# Designing a minibinder against an NAD-dependent dehydratase

This site on an NAD-dependent dehydratase from Pseudomonadota posed a problem of mixed chemistry. A hydrophobic helix face lay beside a strand whose backbone offered hydrogen bonds, with charged side chains around both. A binder had to cover the greasy surface without leaving polar groups buried and unpaired. All structures and binding outcomes here were predicted by computer, not measured.

Target: MCRFAEFLVIIRPPLVYGPGVKANFAALIRAVQRGWPLPLGAVHNQRSLVALSNLVDFIVTCISHSQAANQTFLVSDGQDLSTTELVRGMARAAGVPARLLPVPAWALQTAGSFLGKGDAVQRLCGNLQVDISKARSLLGWVPPVSVEEGLRRAVAI

Starting binder: SLKAMLEALALVLARLQKRADEAEAAGDLIFASRIRAVIKSMANQDYNEEQYEDDNEHEFRFNPLWQ

The two are predicted to dock like this:
Amino acid sequence: MCRFAEFLVIIRPPLVYGPGVKANFAALIRAVQRGWPLPLGAVHNQRSLVALSNLVDFIVTCISHSQAANQTFLVSDGQDLSTTELVRGMARAAGVPARLLPVPAWALQTAGSFLGKGDAVQRLCGNLQVDISKARSLLGWVPPVSVEEGLRRAVAI
Amino acid sequence: SLKAMLEALALVLARLQKRADEAEAAGDLIFASRIRAVIKSMANQDYNEEQYEDDNEHEFRFNPLWQ
């Protein structure tokens, strides 16, 4: 039996953000826009994100490059942020002041554990870093949209 | 979650469709056809709740080439 190998491209992004994204990211943007004080002023983690525009650009790049076949790629904006930096970036993009309470991560984790929300707090305070060196070296891909511009688009009405 | 993944997928597919329409309008019919094949390939992937229980777990799969 002659069987041809399937030519797949697999793309594993971190948190996807941008216009129309509705999950927990949108809820955080709305809280920032409303000026709610958030206990996220002292969260010193490192998280990768990917703007919707960068993700789409990467997919199109994969269509154009034969070296993408049968590969798994990690993709991101190429700039990791702490949760604190993310909230400040959202506030800047929305044109509002950031209302951040400097609650240390151990206090958030302790309160979350006591209230049965340990998993949610761990996701908020944990690291999630994505290395895009494979996309850069194999395909020459560089994310065209900065995190600042991506956040500006995400908060636009 | 599976809901979050499917919402992201819908947004990606809409953006890819726009890119295909722009390529067709520019006369690059082969490129437009390849984008549309990728749209169909991505839409036909299997998605299930166990794979996407983590809110940060996304995966997009497609075949960029015909054999």

In the starting model, two binder helices rested against the target helix around L52 to I63. Binder F60 and F62 paired their backbones with target I11 and V9.

## L11V/N63M

Binder L11, in the first helix, touched target G20, V21 and L52, while strand residue N63 met target F7. With both swaps, the design was predicted to bind much like the start, which remained the running best. V11 reached only target L52, and M63 lay against target E6 and L8. The leucine's extra reach seemed dispensable.

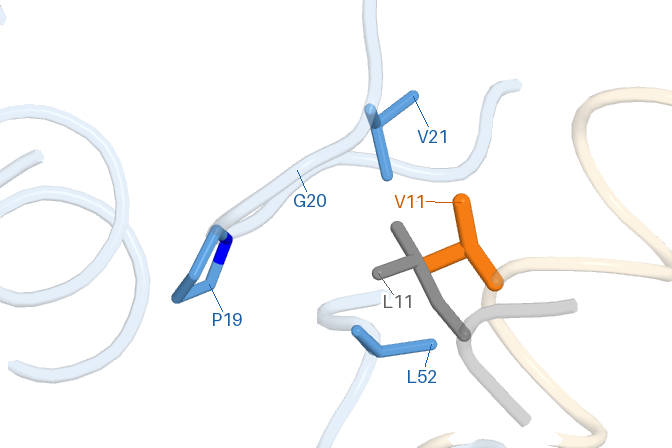
L11V is shown with the old side chain gray, the new one orange, and target P19, G20, V21 and L52 blue. Throughout, dashed lines are the polar contacts of just the one model drawn; a bond that most other predictions lack is treated as absent in the text.

## V38G/D55E

Binder V38, in the second helix, rested on target I63, and loop residue D55 had no steady partner. Introducing these swaps gave far looser predicted binding. The binder could not be placed reliably. Glycine may have removed hydrophobic cover and destabilized the helix, though D55E could also have contributed.

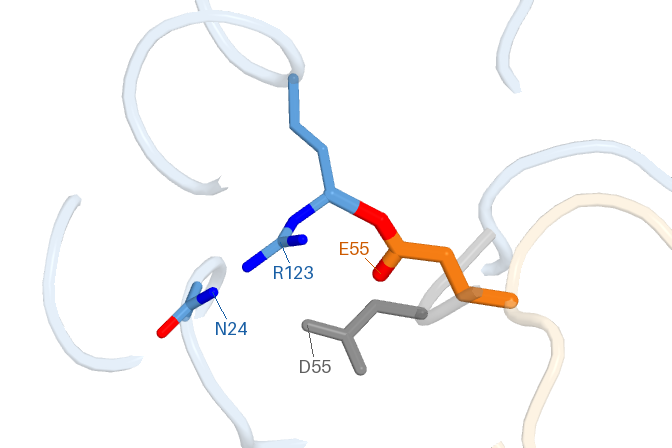
D55E is shown with target N24 and R123.

## N56D/P64V

Binder loop residue N56 grazed target P13, R47 and L128, and strand residue P64 touched target V9. Modeling suggested that the binder gained affinity, and this design became the running best.

D56 formed a salt bridge with target R47. V64 lay against target F7 and hydrogen-bonded to its backbone, binder W66 paired with target A5, and binder N63 and L65 met target E6. Valine has the backbone NH that proline lacks, which probably let the strand pairing extend. Either swap, or both, could explain the gain.

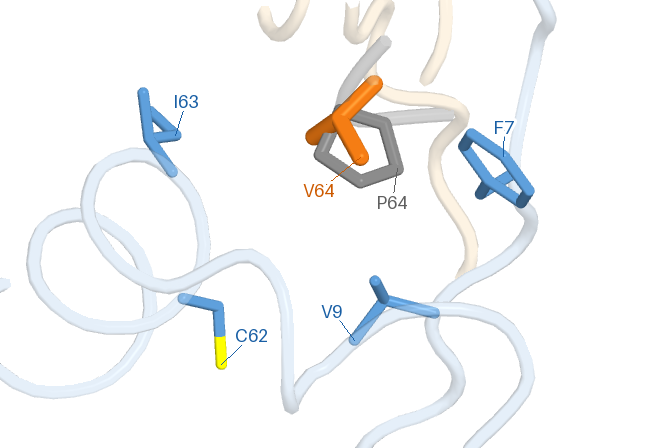
P64V is shown with target F7, V9, C62 and I63.

## R19Y/M42V

In the binder's helices, R19 touched target V60 and M42 touched target I59. This design was predicted to bind far more loosely than the running best. Y19 reached target V56 and V60, but V42 had no steady contact, and binder R34 lost its hydrogen bond to the target I63 backbone. A short, branched valine may have filled the methionine's space poorly, although the tyrosine was also suspect.

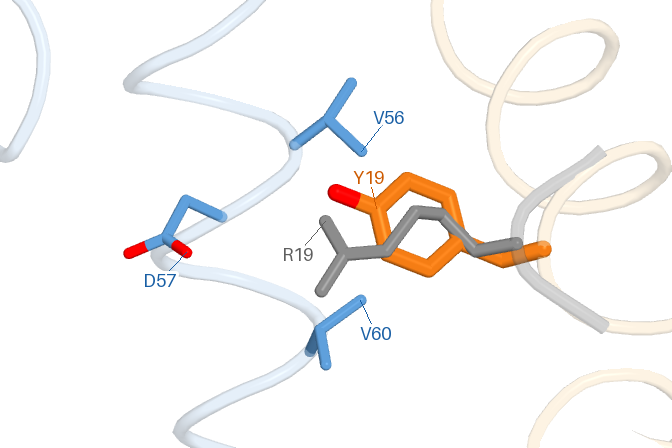
R19Y is shown with target V56, D57 and V60.

## R34L/D54S

Binder R34, in the second helix, touched target I63 and hydrogen-bonded to its backbone, while loop residue D54 formed a salt bridge with target R123. Predicted binding held about steady, and the swaps were not kept. L34 still touched target I63, both polar links disappeared, and binder R19 gained a salt bridge with target D57. The lost links were probably minor or compensated.

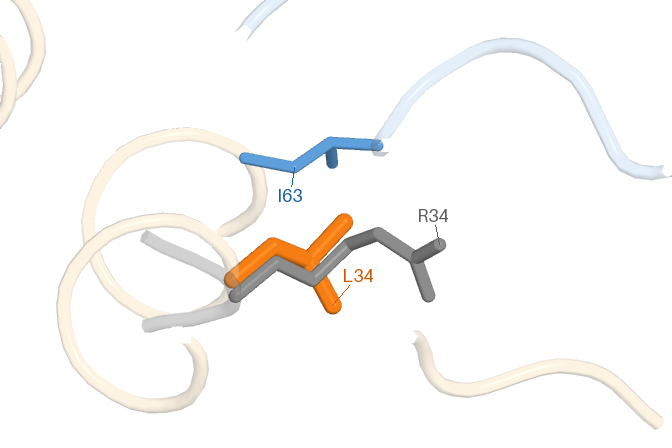
R34L is shown with target I63.

## N63P/L65R

On the binder strand, N63 touched target E6, and L65 touched target F4 and E6. Modeling indicated a gain in affinity, making this the running best. Both new residues met target E6, and binder V64 added target A69. Proline may have restrained the strand in a useful shape, and arginine may suit the acidic neighbor, though no salt bridge appeared. Neither swap was tested alone.

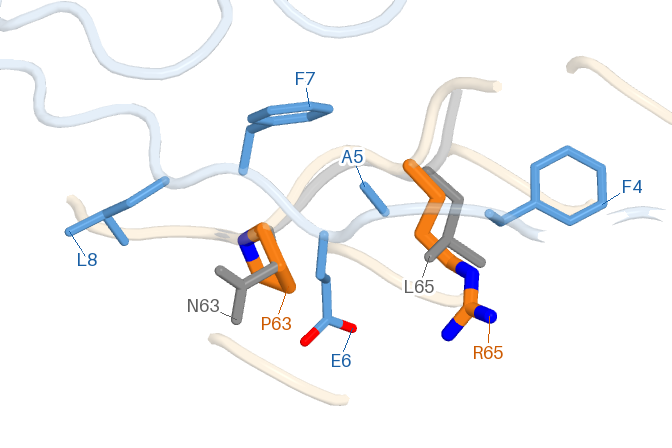
N63P and L65R are shown with target F4, A5, E6, F7 and L8.

## R15L/I35F

Binder R15, in the first helix, lay across target L52 and V56 and hydrogen-bonded to S53. I35, in the binder's second helix, skimmed target I63. The modeled binder held the target far more loosely. L15 kept the hydrophobic contacts without the hydrogen bond. F35 reached target V60 and I63 while binder F31 lost target V60, suggesting that the new ring crowded its neighbor.

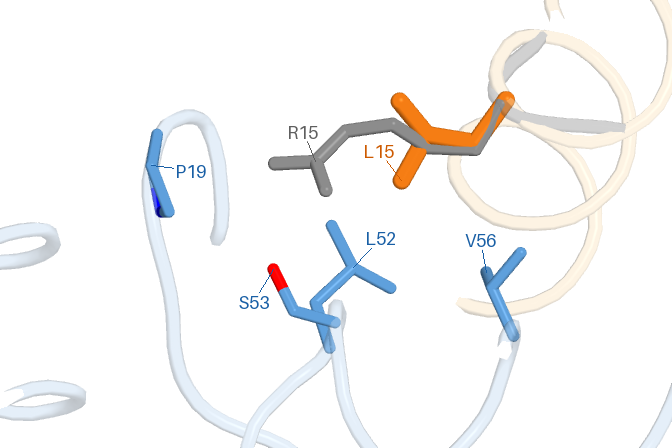
R15L is shown with target P19, L52, S53 and V56.

## L16K/V38T

Binder helix residues L16 and V38 covered target I59 and I63, respectively. These swaps brought much looser predicted binding. No dependable placement emerged, so the new contacts were unknown. Putting a charge and a hydroxyl against two isoleucines probably cost hydration without supplying polar partners.

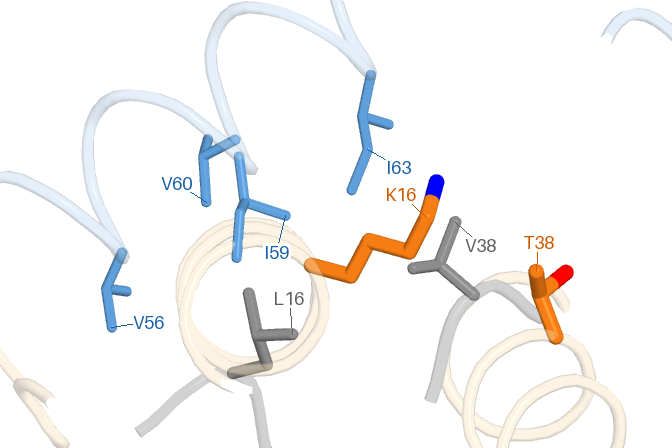
L16K and V38T are laid onto the earlier design's pose with target V56, I59, V60 and I63.

## L11G/H58F

Binder L11 touched target G20, V21 and L52, and loop residue H58 touched target P13. Modeling suggested that the binder roughly retained its affinity, so the running best stood. G11 kept little contact, F58 spread over target P13 to V16, and binder E7 hydrogen-bonded to the backbones of target K22 and A23. Binder R15 lost its bond to target S53. Gains and losses may have canceled.

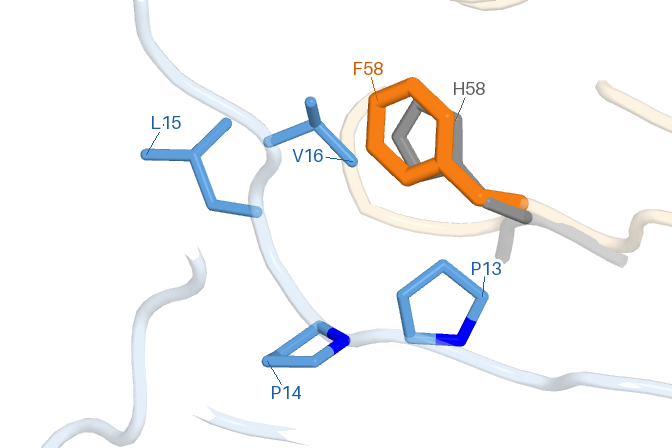
H58F is shown with target P13, P14, L15 and V16.

## D56A/E59D

In the binder loop, D56 formed a salt bridge with target R47, while E59 formed one with target R12 and touched I10. The design was predicted to bind more loosely. D59 preserved the glutamate's contacts, but A56 had no steady partner, and binder W66 lost its pairing with target A5. The missing bridge to R47 was the likeliest cause, though it was not isolated.

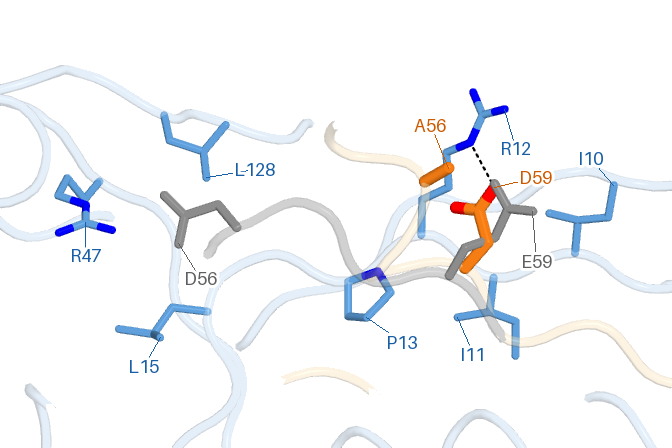
D56A and E59D are shown with target residues including I10, R12 and R47.

## V12M/R61D

Binder V12, in the first helix, lightly brushed target L52, L55, V56 and I59, and strand residue R61 touched target I10. With these swaps, computed binding became far looser. M12 settled against target L52, L55 and V56, and D61 formed a salt bridge with target R12. The binder shifted, however, and its D56 lost target R47. Added bulk or the reversed charge may have pulled it out of place.

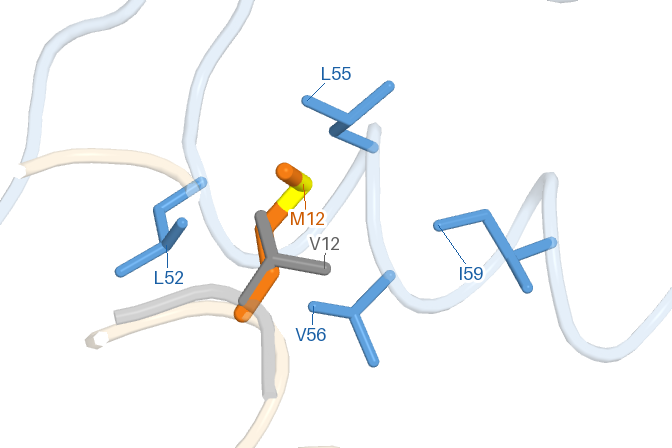
V12M is shown with target L52, L55, V56 and I59.

## V64S/R65Y

Binder V64 paired with target F7 and touched F7, V9 and A69, while binder R65 met target E6. Modeling suggested a loss of affinity. S64 kept the backbone bond but touched only F7. Y65 made a backbone bond with target I63, and binder W66 lost target A5. Serine was probably too small and polar to anchor this end of the strand.

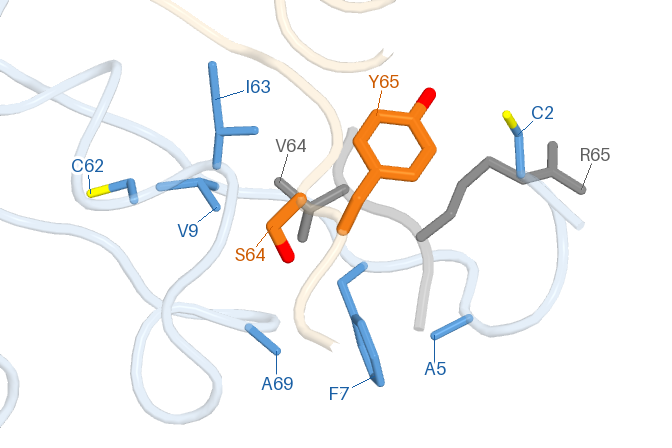
V64S and R65Y are shown with target residues including A5, F7, V9, I63 and A69.

## R19Y/R65V

Binder R19 rested on target V60, and R65 on target E6. This binder was expected to hold the target more loosely. Y19 again added target V56, while V65 met target F4 instead of E6. Both designs containing Y19 had lost predicted affinity, hinting that its extra contact did not help, but each carried a second swap.

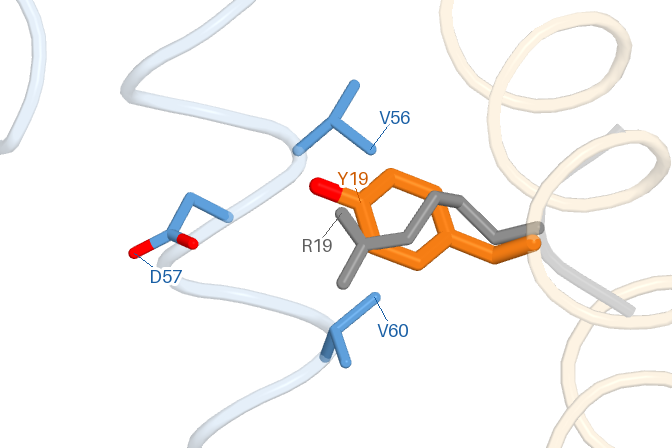
R19Y is shown beside target V56, D57 and V60.

## D55E/R61E

Binder loop residue D55 grazed target N24, and strand residue R61 touched target I10. Introducing both glutamates gave far looser predicted binding. E55 only brushed target R123, while E61 formed a salt bridge with target R12. The strand slipped, pairing binder F62 with target I11 and binder V64 with target V9, and binder D56 lost target R47. As with R61D, attraction to R12 may have favored a poorer alignment.

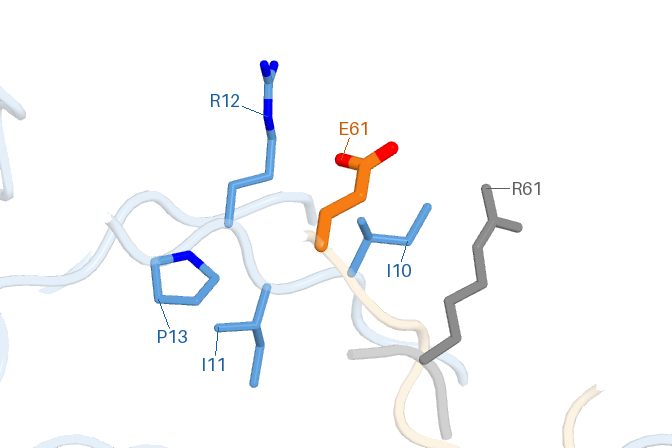
R61E is shown with target I10, I11, R12 and P13, with the old binder laid onto the new pose.

## E59W/R65L

Binder E59 touched target I10 and formed a salt bridge with R12, while binder R65 met target E6. In the model, the binder lost affinity. W59 touched the same residues without the bridge, and L65 met target F4 and E6. Hydrophobic contact apparently did not replace complementary charge at one or both positions.

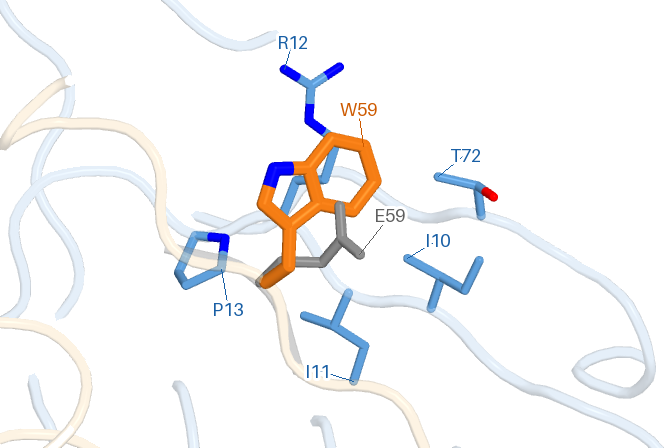
E59W is shown with target I10, I11, R12, P13 and T72.

## E59Y/F62M

Binder E59 bridged to target R12. Strand residue F62 paired with target V9 and nestled among V9, I11, I59 and C62. The design was predicted to bind more loosely. Y59 reached target R12, L128, Q129 and V130, while M62 took over binder F60's pairing with target I11. The shifted binder lost its bridges to target R12 and R47, suggesting that the acid, the ring or both had held the strand in register.

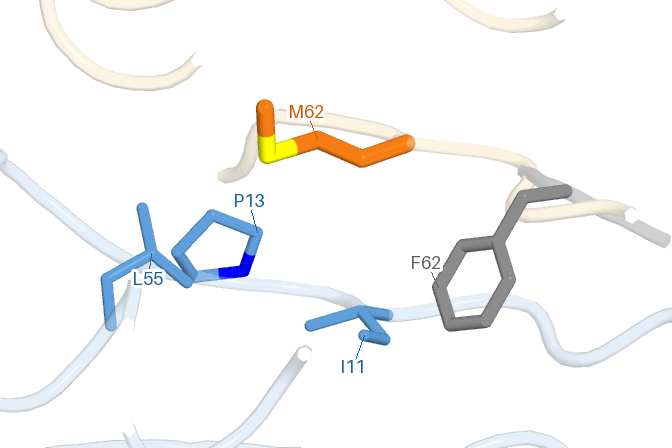
F62M is shown with target I11, P13 and L55, with the old binder laid onto the new pose.

## L16F/F31Y

In the binder's helices, L16 touched target I59 and F31 touched target V60. These swaps led to far looser modeled binding. F16 spread across target V56, I59 and V60, but Y31 scarcely reached V60, and the binder's tail lost contacts. The larger side chains may have disturbed how the helices sat.

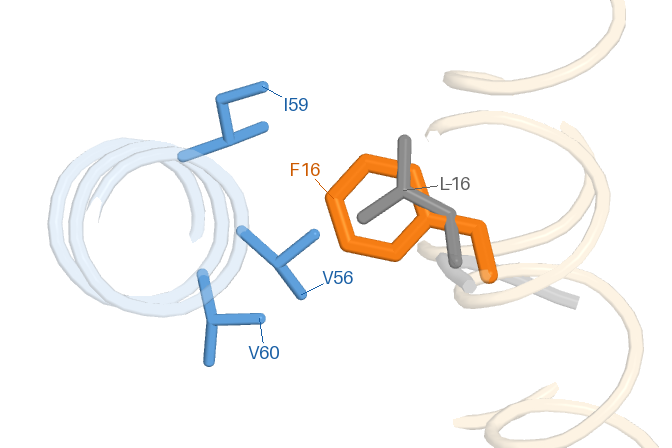
L16F is shown with target V56, I59 and V60.

## R34Q/H58A

Binder helix residue R34 touched target I63, and loop residue H58 touched target P13. Modeling suggested about the same affinity, and the running best was unchanged. Q34 only grazed I63, while A58 still met P13. Together with the earlier swaps here, this suggested that both positions were tolerant.

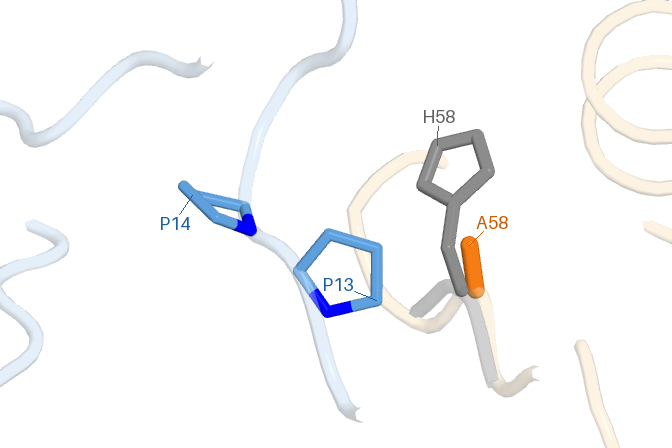
H58A is shown with target P13 and P14.

## V64I/R65K

Binder V64 paired with target F7 and also touched V9 and A69, while binder R65 met target E6. The design was predicted to bind more loosely. I64 paired with target V9 instead and touched V9, I11 and I59, and K65 met target E6 and L8. The larger isoleucine may have preferred a different hydrophobic niche, changing the strand's register.

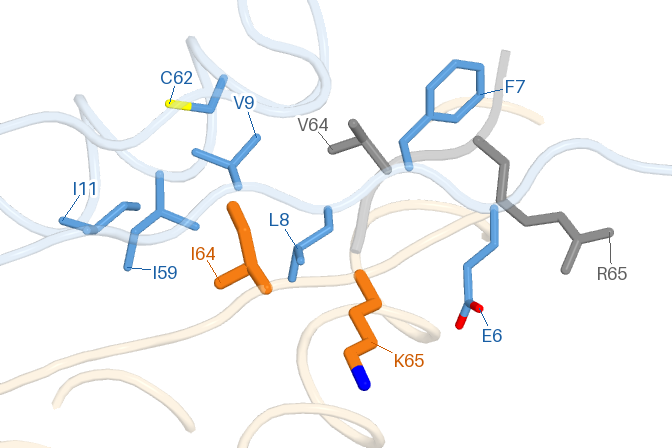
V64I and R65K are shown with target residues including E6, F7, V9 and I11, with the old binder laid onto the new pose.

## N56D/N63P/P64V/L65R

The best design overall carried these four swaps. It was predicted to bind far better than the start, with a confidently modeled interface.

Final binder: SLKAMLEALALVLARLQKRADEAEAAGDLIFASRIRAVIKSMANQDYNEEQYEDDDEHEFRFPVRWQ

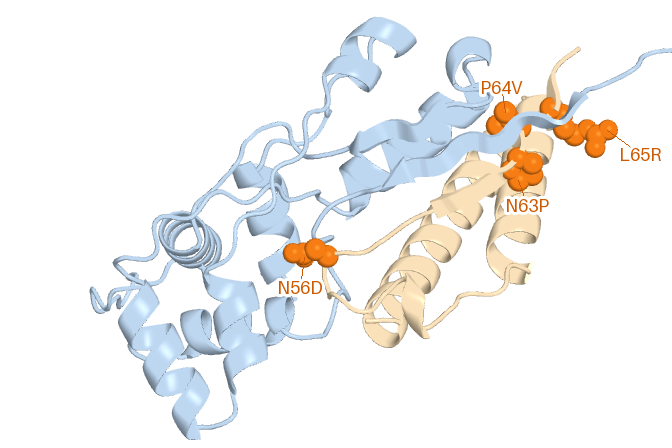
The final complex is shown with the target pale blue, the binder pale orange, and side chains that differ from the start as orange spheres.

## What this target wants

The predictions favored a binder strand held in one register, with F60, F62, V64 and W66 paired to target I11, V9, F7 and A5. That meant keeping the aromatic residues, with valine at 64 and the combination of proline at 63 and arginine at 65. They also favored acids at binder positions 56 and 59, facing target R47 and R12.

Against the target helix, the favored surface was binder L16, F31 and V38 covering target I59, V60 and I63, with binder R15 and R19 alongside. Binder positions 11, 34 and 58 tolerated varied side chains.

Because swaps came in pairs, individual preferences remained inferences. The predictions argued against acids at binder position 61, charge at 16, glycine or threonine at 38, and extra bulk at 12, 16 or 35. New contacts repeatedly failed to raise predicted affinity when the strand moved or the bridge to target R47 broke.